# Shaping a nanobody to a RelE/ParE family toxin

A surface that mixes oily patches with opposite charges poses a hard chemical problem. A binder must cover the hydrocarbon without stranding a charged group away from water or a partner. The target here, a type II toxin-antitoxin system RelE/ParE family toxin from Pseudomonadota, offers such a surface where a strand runs beside helices. Every structure below is a model, so read each effect on binding as a prediction.

Target sequence: MGTKPEVTRRLLVSESAEEDLRSISRYIATESDRATADAIRTGIISHCRRLADLPGTLGTERAELSPGLRSTPHKNYVMYFRYSGDRVEIVNVLDAHRDVAAHFSPQDDNG

Starting nanobody: QVQLQESGGGLVQPGGSLRLSCAASGTNVDEFTMGWYRQAPGKERELVASISSRGRIKYAESVEGRFTISRDNVKNTLYLQMNSLKPEDTAMYYCRDIFYGSWGQGTQVTVSS

Structure prediction before any mutation:
Amino acid sequence: MGTKPEVTRRLLVSESAEEDLRSISRYIATESDRATADAIRTGIISHCRRLADLPGTLGTERAELSPGLRSTPHKNYVMYFRYSGDRVEIVNVLDAHRDVAAHFSPQDDNG
Amino acid sequence: QVQLQESGGGLVQPGGSLRLSCAASGTNVDEFTMGWYRQAPGKERELVASISSRGRIKYAESVEGRFTISRDNVKNTLYLQMNSLKPEDTAMYYCRDIFYGSWGQGTQVTVSS
Repeated sequence: MGTKPEVTRRLLVSESAEEDLRSISRYIATESDRATADAIRTGIISHCRRLADLPGTLGTERAELSPGLRSTPHKNYVMYFRYSGDRVEIVNVLDAHRDVAAHFSPQDDNG
Repeated sequence: QVQLQESGGGLVQPGGSLRLSCAASGTNVDEFTMGWYRQAPGKERELVASISSRGRIKYAESVEGRFTISRDNVKNTLYLQMNSLKPEDTAMYYCRDIFYGSWGQGTQVTVSS
């Protein structure tokens, strides 16, 4: 297609998701090195940007965790996100083995 | 690639005003938390103001009430309005995508009588 449809969404990364990514980056830099941490961070954000760029509604509904929440895996992590008009909000990025039910308690809105 | 270019610095008398701009490319100013940092000679860089993707704003205590952070998503530009400038505000000012850690080249603000 020579012209990209203007249905792509803008990416919005929440403060909670930024903190998750900083924690992941610090952990990897300590356990390996900064270059590996940077590469993993870049890969996660690249995947987040694809969520905003691709049409339709992606990922798995996770309304049982929080209203409107969706998830999609990326390597050892799961990205939690919401669609909001012309935006995709990245809510959290958590280790795939994390107990997410406790993380998304009813009073734990990322915003 | 992310590129940030600061402008608007200069020499100003105490009590004066300046408006700093940070033109961004390779990223959008509303996708991540963006911030203004400053570094005075012999000191570490410190956060001056930040604005989250959703618009939540934070200021360093030393500048609150005097500085205003804002952004223009159409021009893809971050701003810092600095009023009531004091000599202790003298520093190199940088904008930053707080998450990527990308820095601009900086713009010098000098406040002297």

Numbering runs sequentially along each chain rather than by an antibody scheme. Edited residues always belong to the binder, and the residues they touch belong to the target. The binder uses its three loops, CDR1, CDR2 and CDR3, and each candidate is built from and compared with the best design so far.

## The strand's flank and the helical face

The first candidate is R54L+Y100R. In CDR2, R54 lies against the target's L12 and forms a salt bridge with E89, while Y100 in CDR3 only grazes R41, I45 and R49. The candidate outperforms the start in silico by a wide margin, and both edits carry forward. L54 rests on L12 and E89, R100 brushes R41 and I45, and the binder's F99 adds contact with E18. Leucine may suit the oily L12 better than arginine does, though either edit could explain the gain.

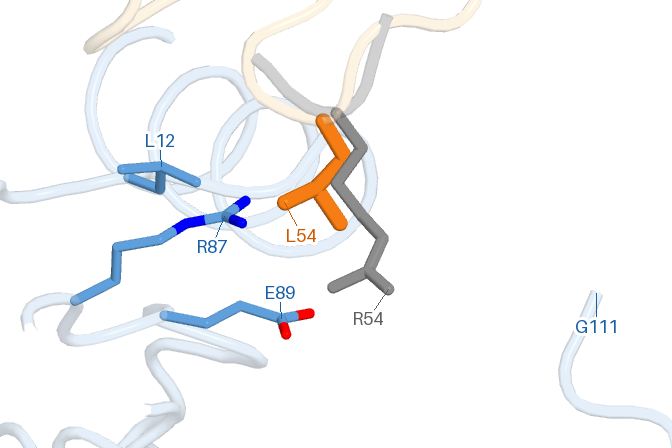
R54L near target L12 and E89, with the old side chain gray, the new one orange and target residues blue. Each close-up shows one of several predicted models, with close polar atoms joined by dashes; a bond that most other predictions lack is treated as absent in the text.

Next comes F99W+R100Y. F99 sits against the target's E18, L21, R41 and I45 and makes a backbone hydrogen bond to R41, whereas R100 has only glancing contacts. The pair is predicted to bind much worse and is dropped. W99 keeps just L21 and I45, Y100 touches I45, and the binder's L54 leaves E89. The larger ring seems to seat poorly in this version of the loop.

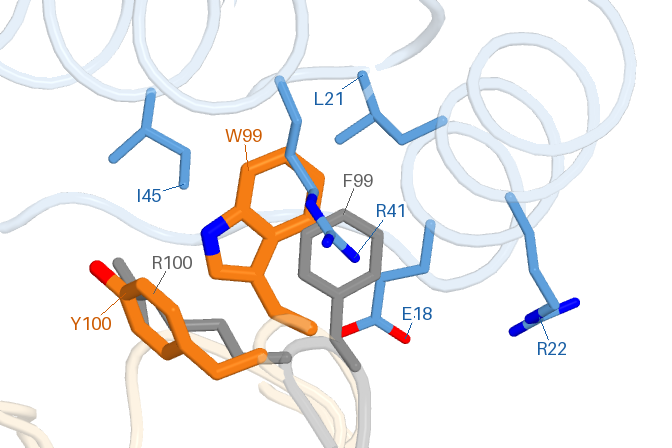
F99W+R100Y beside target E18, L21, R41 and I45.

D30N+F99R removes the charge that pairs CDR1 with the target's R10 and replaces the ring on L21 and I45. It scores far below the best design so far, with no reliable placement on the target. Losing a salt bridge and pushing a charge into an oily patch are both plausible causes.

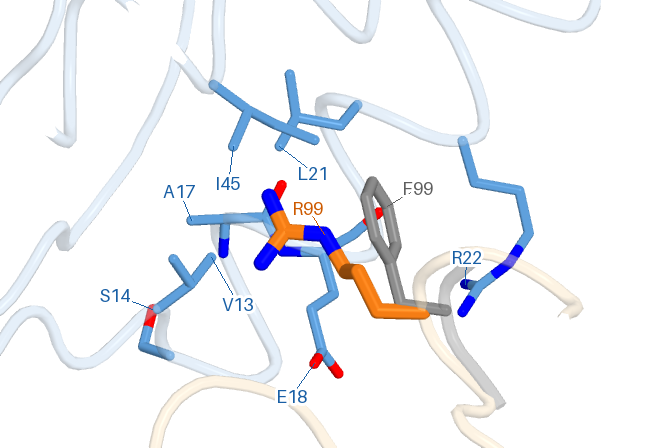
F99R overlaid on the earlier design's pose, near target V13, E18 and L21.

F32V+F99R combines the same arginine with a smaller side chain in CDR1, where F32 touches the target's V13, E18 and I45. This too is predicted to be very damaging, and the binding geometry becomes uncertain. The shared F99R is the natural suspect, since arginine is costly to bury, but it is never tested alone.

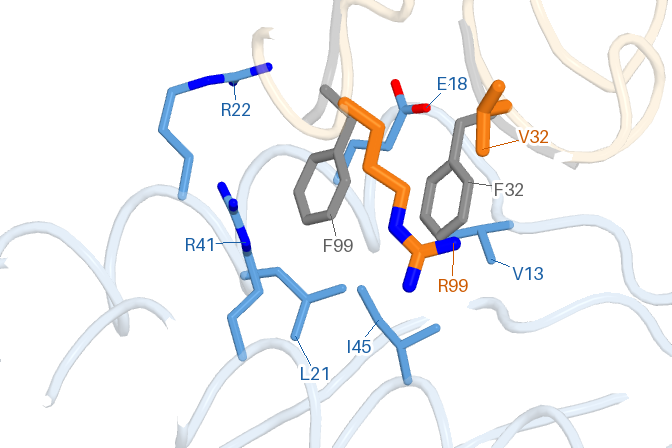
F32V+F99R overlaid on the earlier pose, among target V13, E18, L21 and I45.

D30E+E31D+F99I swaps the lengths of two acids and replaces the ring on the helical face. D30 pairs with the target's R10, while E31 pairs with R49 and bonds to V13, backbone to backbone. The candidate is far inferior by the score and yields no trustworthy complex. Preserving charge and oiliness is apparently insufficient, perhaps because reach and shape also matter.

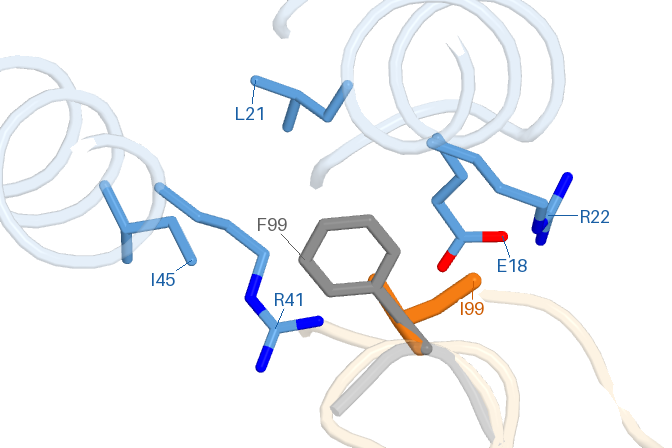
F99I overlaid on the earlier pose, near target L21, R41 and I45.

I98F+F99W+R100Y rewrites three consecutive CDR3 residues. I98 has no lasting contact, F99 covers the patch around the target's L21 and I45, and R100 skims its edge. The candidate is predicted to bind better, and all three edits are kept.

F98 now lies on the target's E18, and Y100 on I45. W99 spreads across V13, A17, E18, L21, I45 and C48, with a backbone hydrogen bond to R41. The binder's F32 gives up E18, and L54 gives up E89. Only I98F separates this candidate from the much poorer F99W+R100Y, so F98 makes the difference in this setting, probably by helping the tryptophan settle. An edit's value can depend on its neighbors.

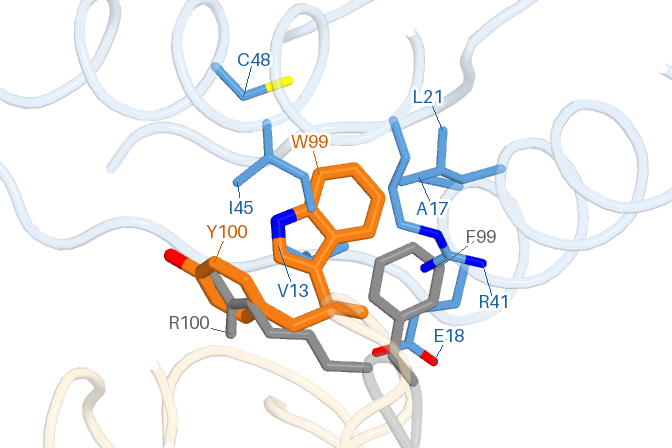
F99W+R100Y with target V13, A17, E18, L21, R41, I45 and C48.

## Around the hydrophobic patch

F32V+Y100H shrinks two aromatic residues, F32 on the target's V13 and Y100 on I45. The result scores above its parent and becomes the best design so far. V32 still touches V13, and H100 keeps I45 while adding a backbone hydrogen bond to R41. Smaller neighbors may leave more room for W99, although the two contributions cannot be separated.

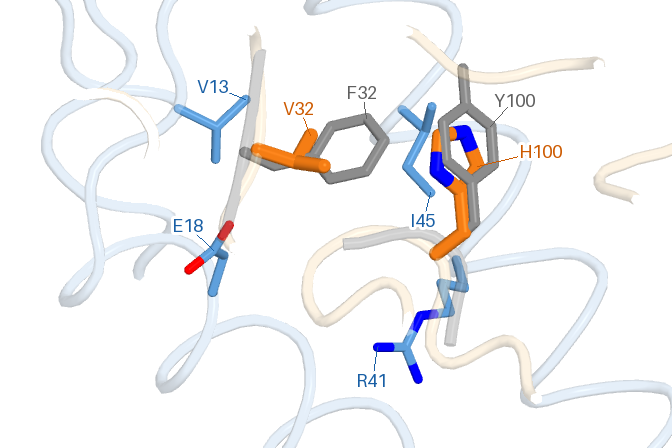
F32V+Y100H near target V13, E18, R41 and I45.

E31G+F98E+W99F alters both CDR1 and CDR3. E31 now bridges the target's R10 and R49, touches L11 and bonds to the V13 backbone. F98 covers E18, and W99 occupies the hydrophobic patch. The candidate underperforms badly in silico.

G31 retains only the backbone bond, E98 barely reaches the target's E18, R22 and R41, and F99 misses A17. The binder's H100 loses its bond to R41, while its G26 gains a backbone bond to R49. Lost salt bridges, thinner packing and an acid near E18 could all contribute.

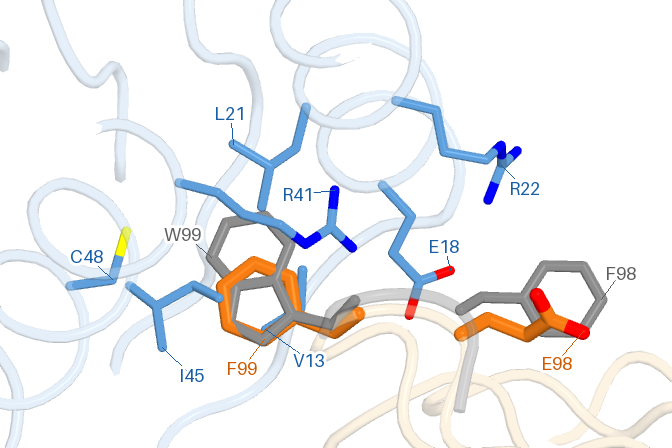
F98E+W99F with target E18, L21, R22, R41 and I45.

## The acidic helix and the strand

S52P+F98Y changes the CDR2 serine against the target's E15 and the ring against E18. The pair is predicted to be tolerated, scoring about level, and is not adopted. P52 and Y98 keep the same partners, and tyrosine presumably offers much the same flat face as phenylalanine. The binder's L54 regains E89, while R56 loses its salt bridge to E15, which hints that this bridge is dispensable.

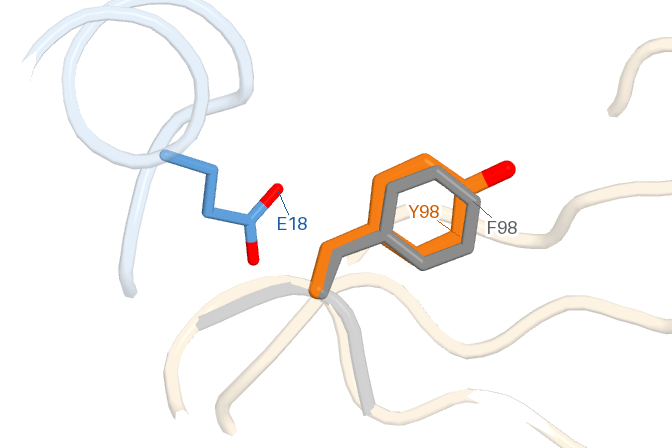
F98Y beside target E18.

E31N+L54V neutralizes the acid between the target's R10 and R49 and shortens the side chain on L12. Predicted binding is far worse, and no convincing arrangement emerges. Asparagine cannot form salt bridges, and valine may reach L12 less well, so either could be responsible.

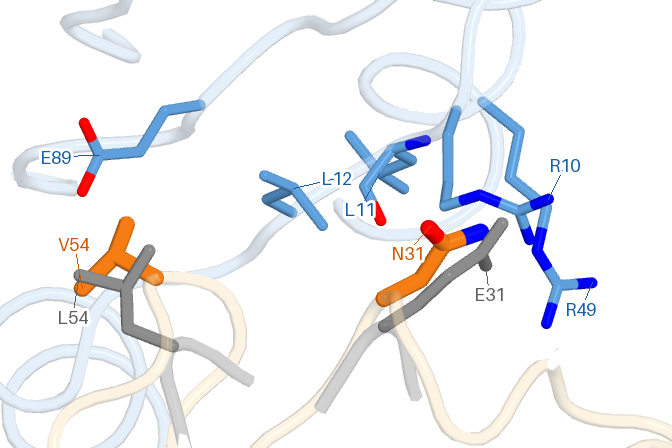
E31N+L54V near target R10, L11, L12, R49 and E89.

L54R+W99F restores two starting residues, replacing the leucine on the target's L12 and the tryptophan in the patch. It scores below the best design so far. R54 touches L12 and recovers the E89 salt bridge, but F99 lacks the A17 contact and the binder's H100 loses its bond to R41. Recovering a salt bridge does not ensure a gain, perhaps because water competes well for exposed charges.

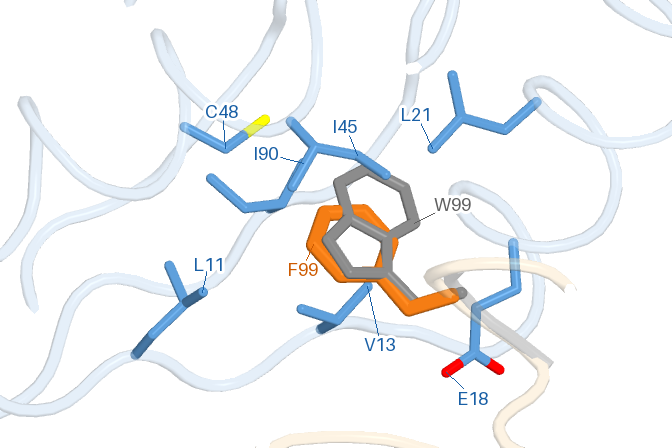
W99F among target V13, E18, L21, I45 and C48.

In S53L+R96M, the outgoing S53 touches the target's L12 and hydrogen-bonds to the V13 backbone, while R96 at the base of CDR3 has no stable target contact. The edits are predicted to be strongly damaging, leaving the binder's position unresolved. Leucine lacks serine's hydroxyl and may crowd the strand. The contacts cannot explain any effect of R96M.

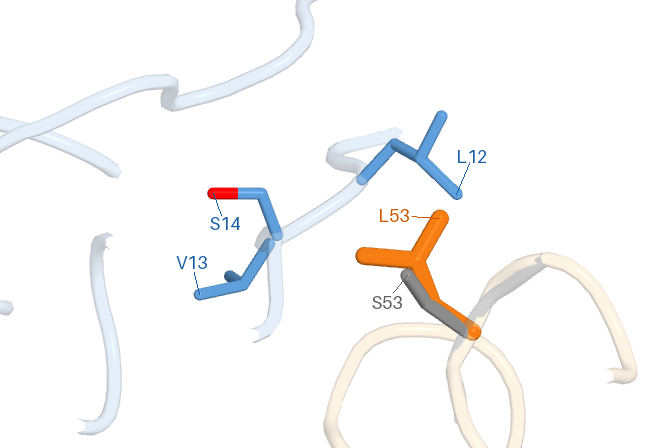
S53L overlaid on the earlier pose, beside target L12, V13 and S14.

T33K+W99M replaces the CDR1 threonine, which bonds to the target's E18 through both backbone and side chain, and the tryptophan in the patch. This candidate is much inferior by the score and has no dependable docked structure. Lysine complements E18 in charge but may be too long for the spot, and flexible methionine lacks the breadth of a ring.

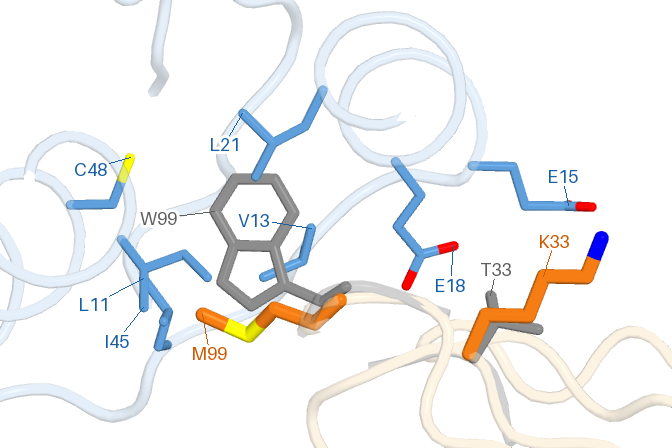
T33K+W99M overlaid on the earlier pose, near target V13, E15, E18 and L21.

## Side chains facing V13, L12 and E18

V32L+L54D+F98L edits all three loops, at residues touching the target's V13, L12 and E18, respectively. It falls far below the best design so far in score, and its placement is unclear. Aspartate looks ill suited to oily L12 and acidic E89, but the two new leucines could also disturb the packing.

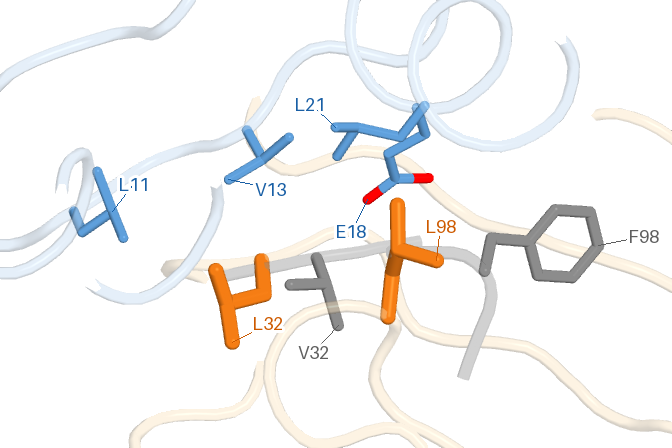
V32L+F98L near target L11, V13, E18 and L21.

R56Y+F98K replaces the arginine paired with the target's E15 and the ring on E18. The model predicts much worse binding. Y56 finds no steady partner, K98 only skirts E18, E19 and R41, and the binder's H100 loses its bond to R41. Since the R56 bridge disappeared earlier with no net penalty, losing the ring is the likelier cause, though this remains an inference.

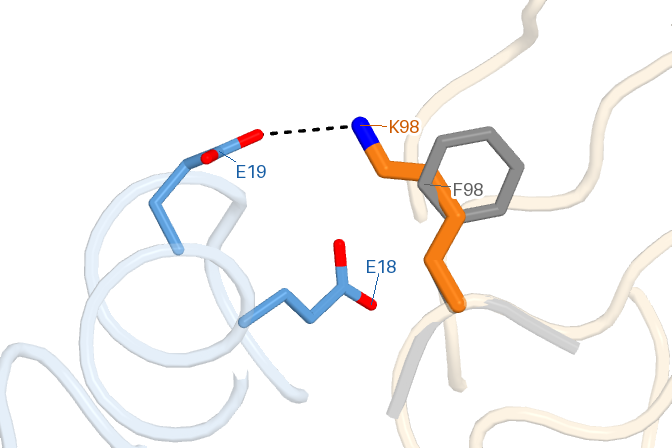
F98K beside target E18 and E19.

T33H+F98D changes two residues that meet the target's E18, one through hydrogen bonds and one through packing. The pair underperforms heavily in silico, without a credible pose. Histidine may be too bulky to reproduce threonine's bonding, and aspartate probably repels E18.

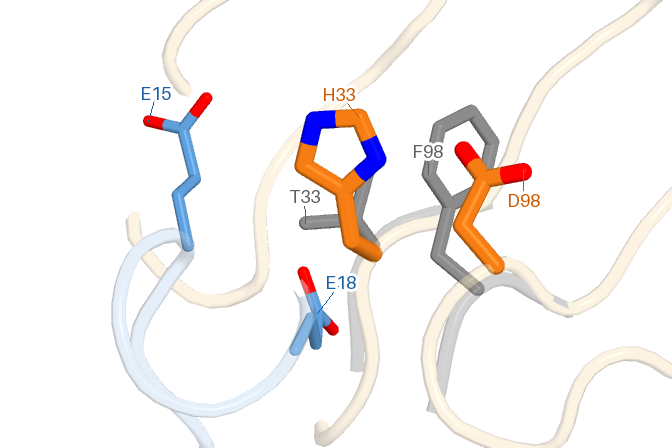
T33H+F98D overlaid on the earlier pose, near target E15 and E18.

F98E+W99F+H100L replaces the CDR3 stretch that covers the target's E18, fills the patch and meets R41 and I45. It is predicted to bind far worse, and no firm orientation is found. As in E31G+F98E+W99F, an acid near E18 accompanies a smaller central ring, so the effect of H100L is unknown.

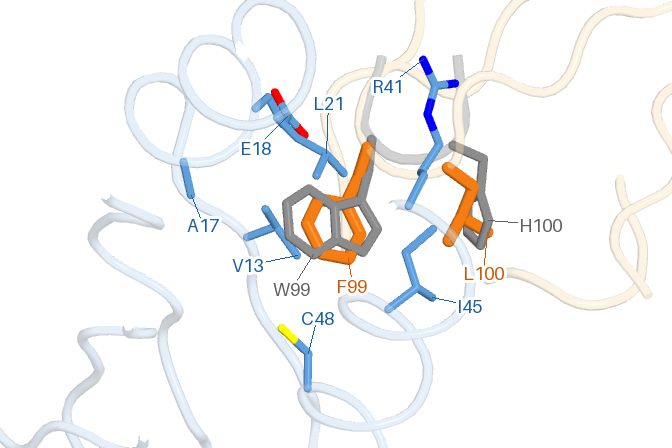
W99F+H100L with target A17, L21, R41, I45 and C48.

## What this target asks of a binder

The best design overall carries F32V+R54L+I98F+F99W+Y100H. It scores far above the start, and its interface is modeled with confidence.

Final nanobody: QVQLQESGGGLVQPGGSLRLSCAASGTNVDEVTMGWYRQAPGKERELVASISSLGRIKYAESVEGRFTISRDNVKNTLYLQMNSLKPEDTAMYYCRDFWHGSWGQGTQVTVSS

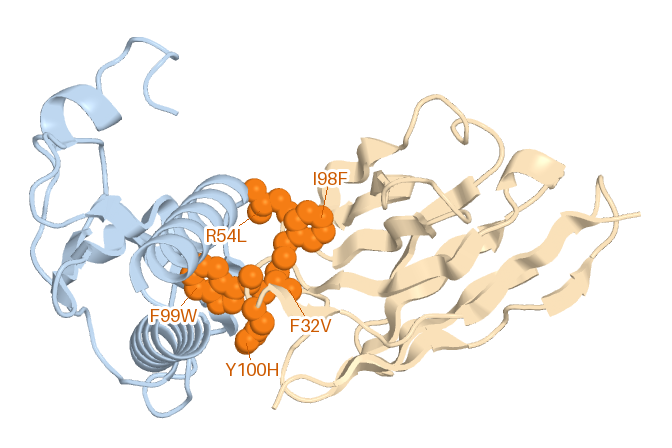
The final complex, with the target pale blue, the binder pale orange and side chains that differ from the start as orange spheres.

The predictions favor a broad aromatic side chain at binder position 99, covering the target's V13, A17, L21, I45 and C48. Tryptophan does well when position 98 also has a ring, phenylalanine or apparently tyrosine, lying on E18. Around this core, the favored combination has a compact V32 on V13, L54 on L12, and H100 against I45 and R41.

Polar residues hold the rim in the models. The binder's acidic D30 and E31 meet the target's R10, and E31 also reaches R49. The small hydroxyl-bearing T33 and S53 bond to E18 and the V13 backbone, respectively. The binder's R56 and K58 pair with E15, though the R56 bridge appears less essential.

The predictions disfavor charge at position 98, nonaromatic residues at 99, an acid at 54, bulk at 33 or 53, and removing or resizing the CDR1 acids. These warnings come from combined edits, so each is tentative on its own. Overall, the models favor well-fitted rings over the oily center, with charges and hydrogen bonds kept where the target offers them a partner.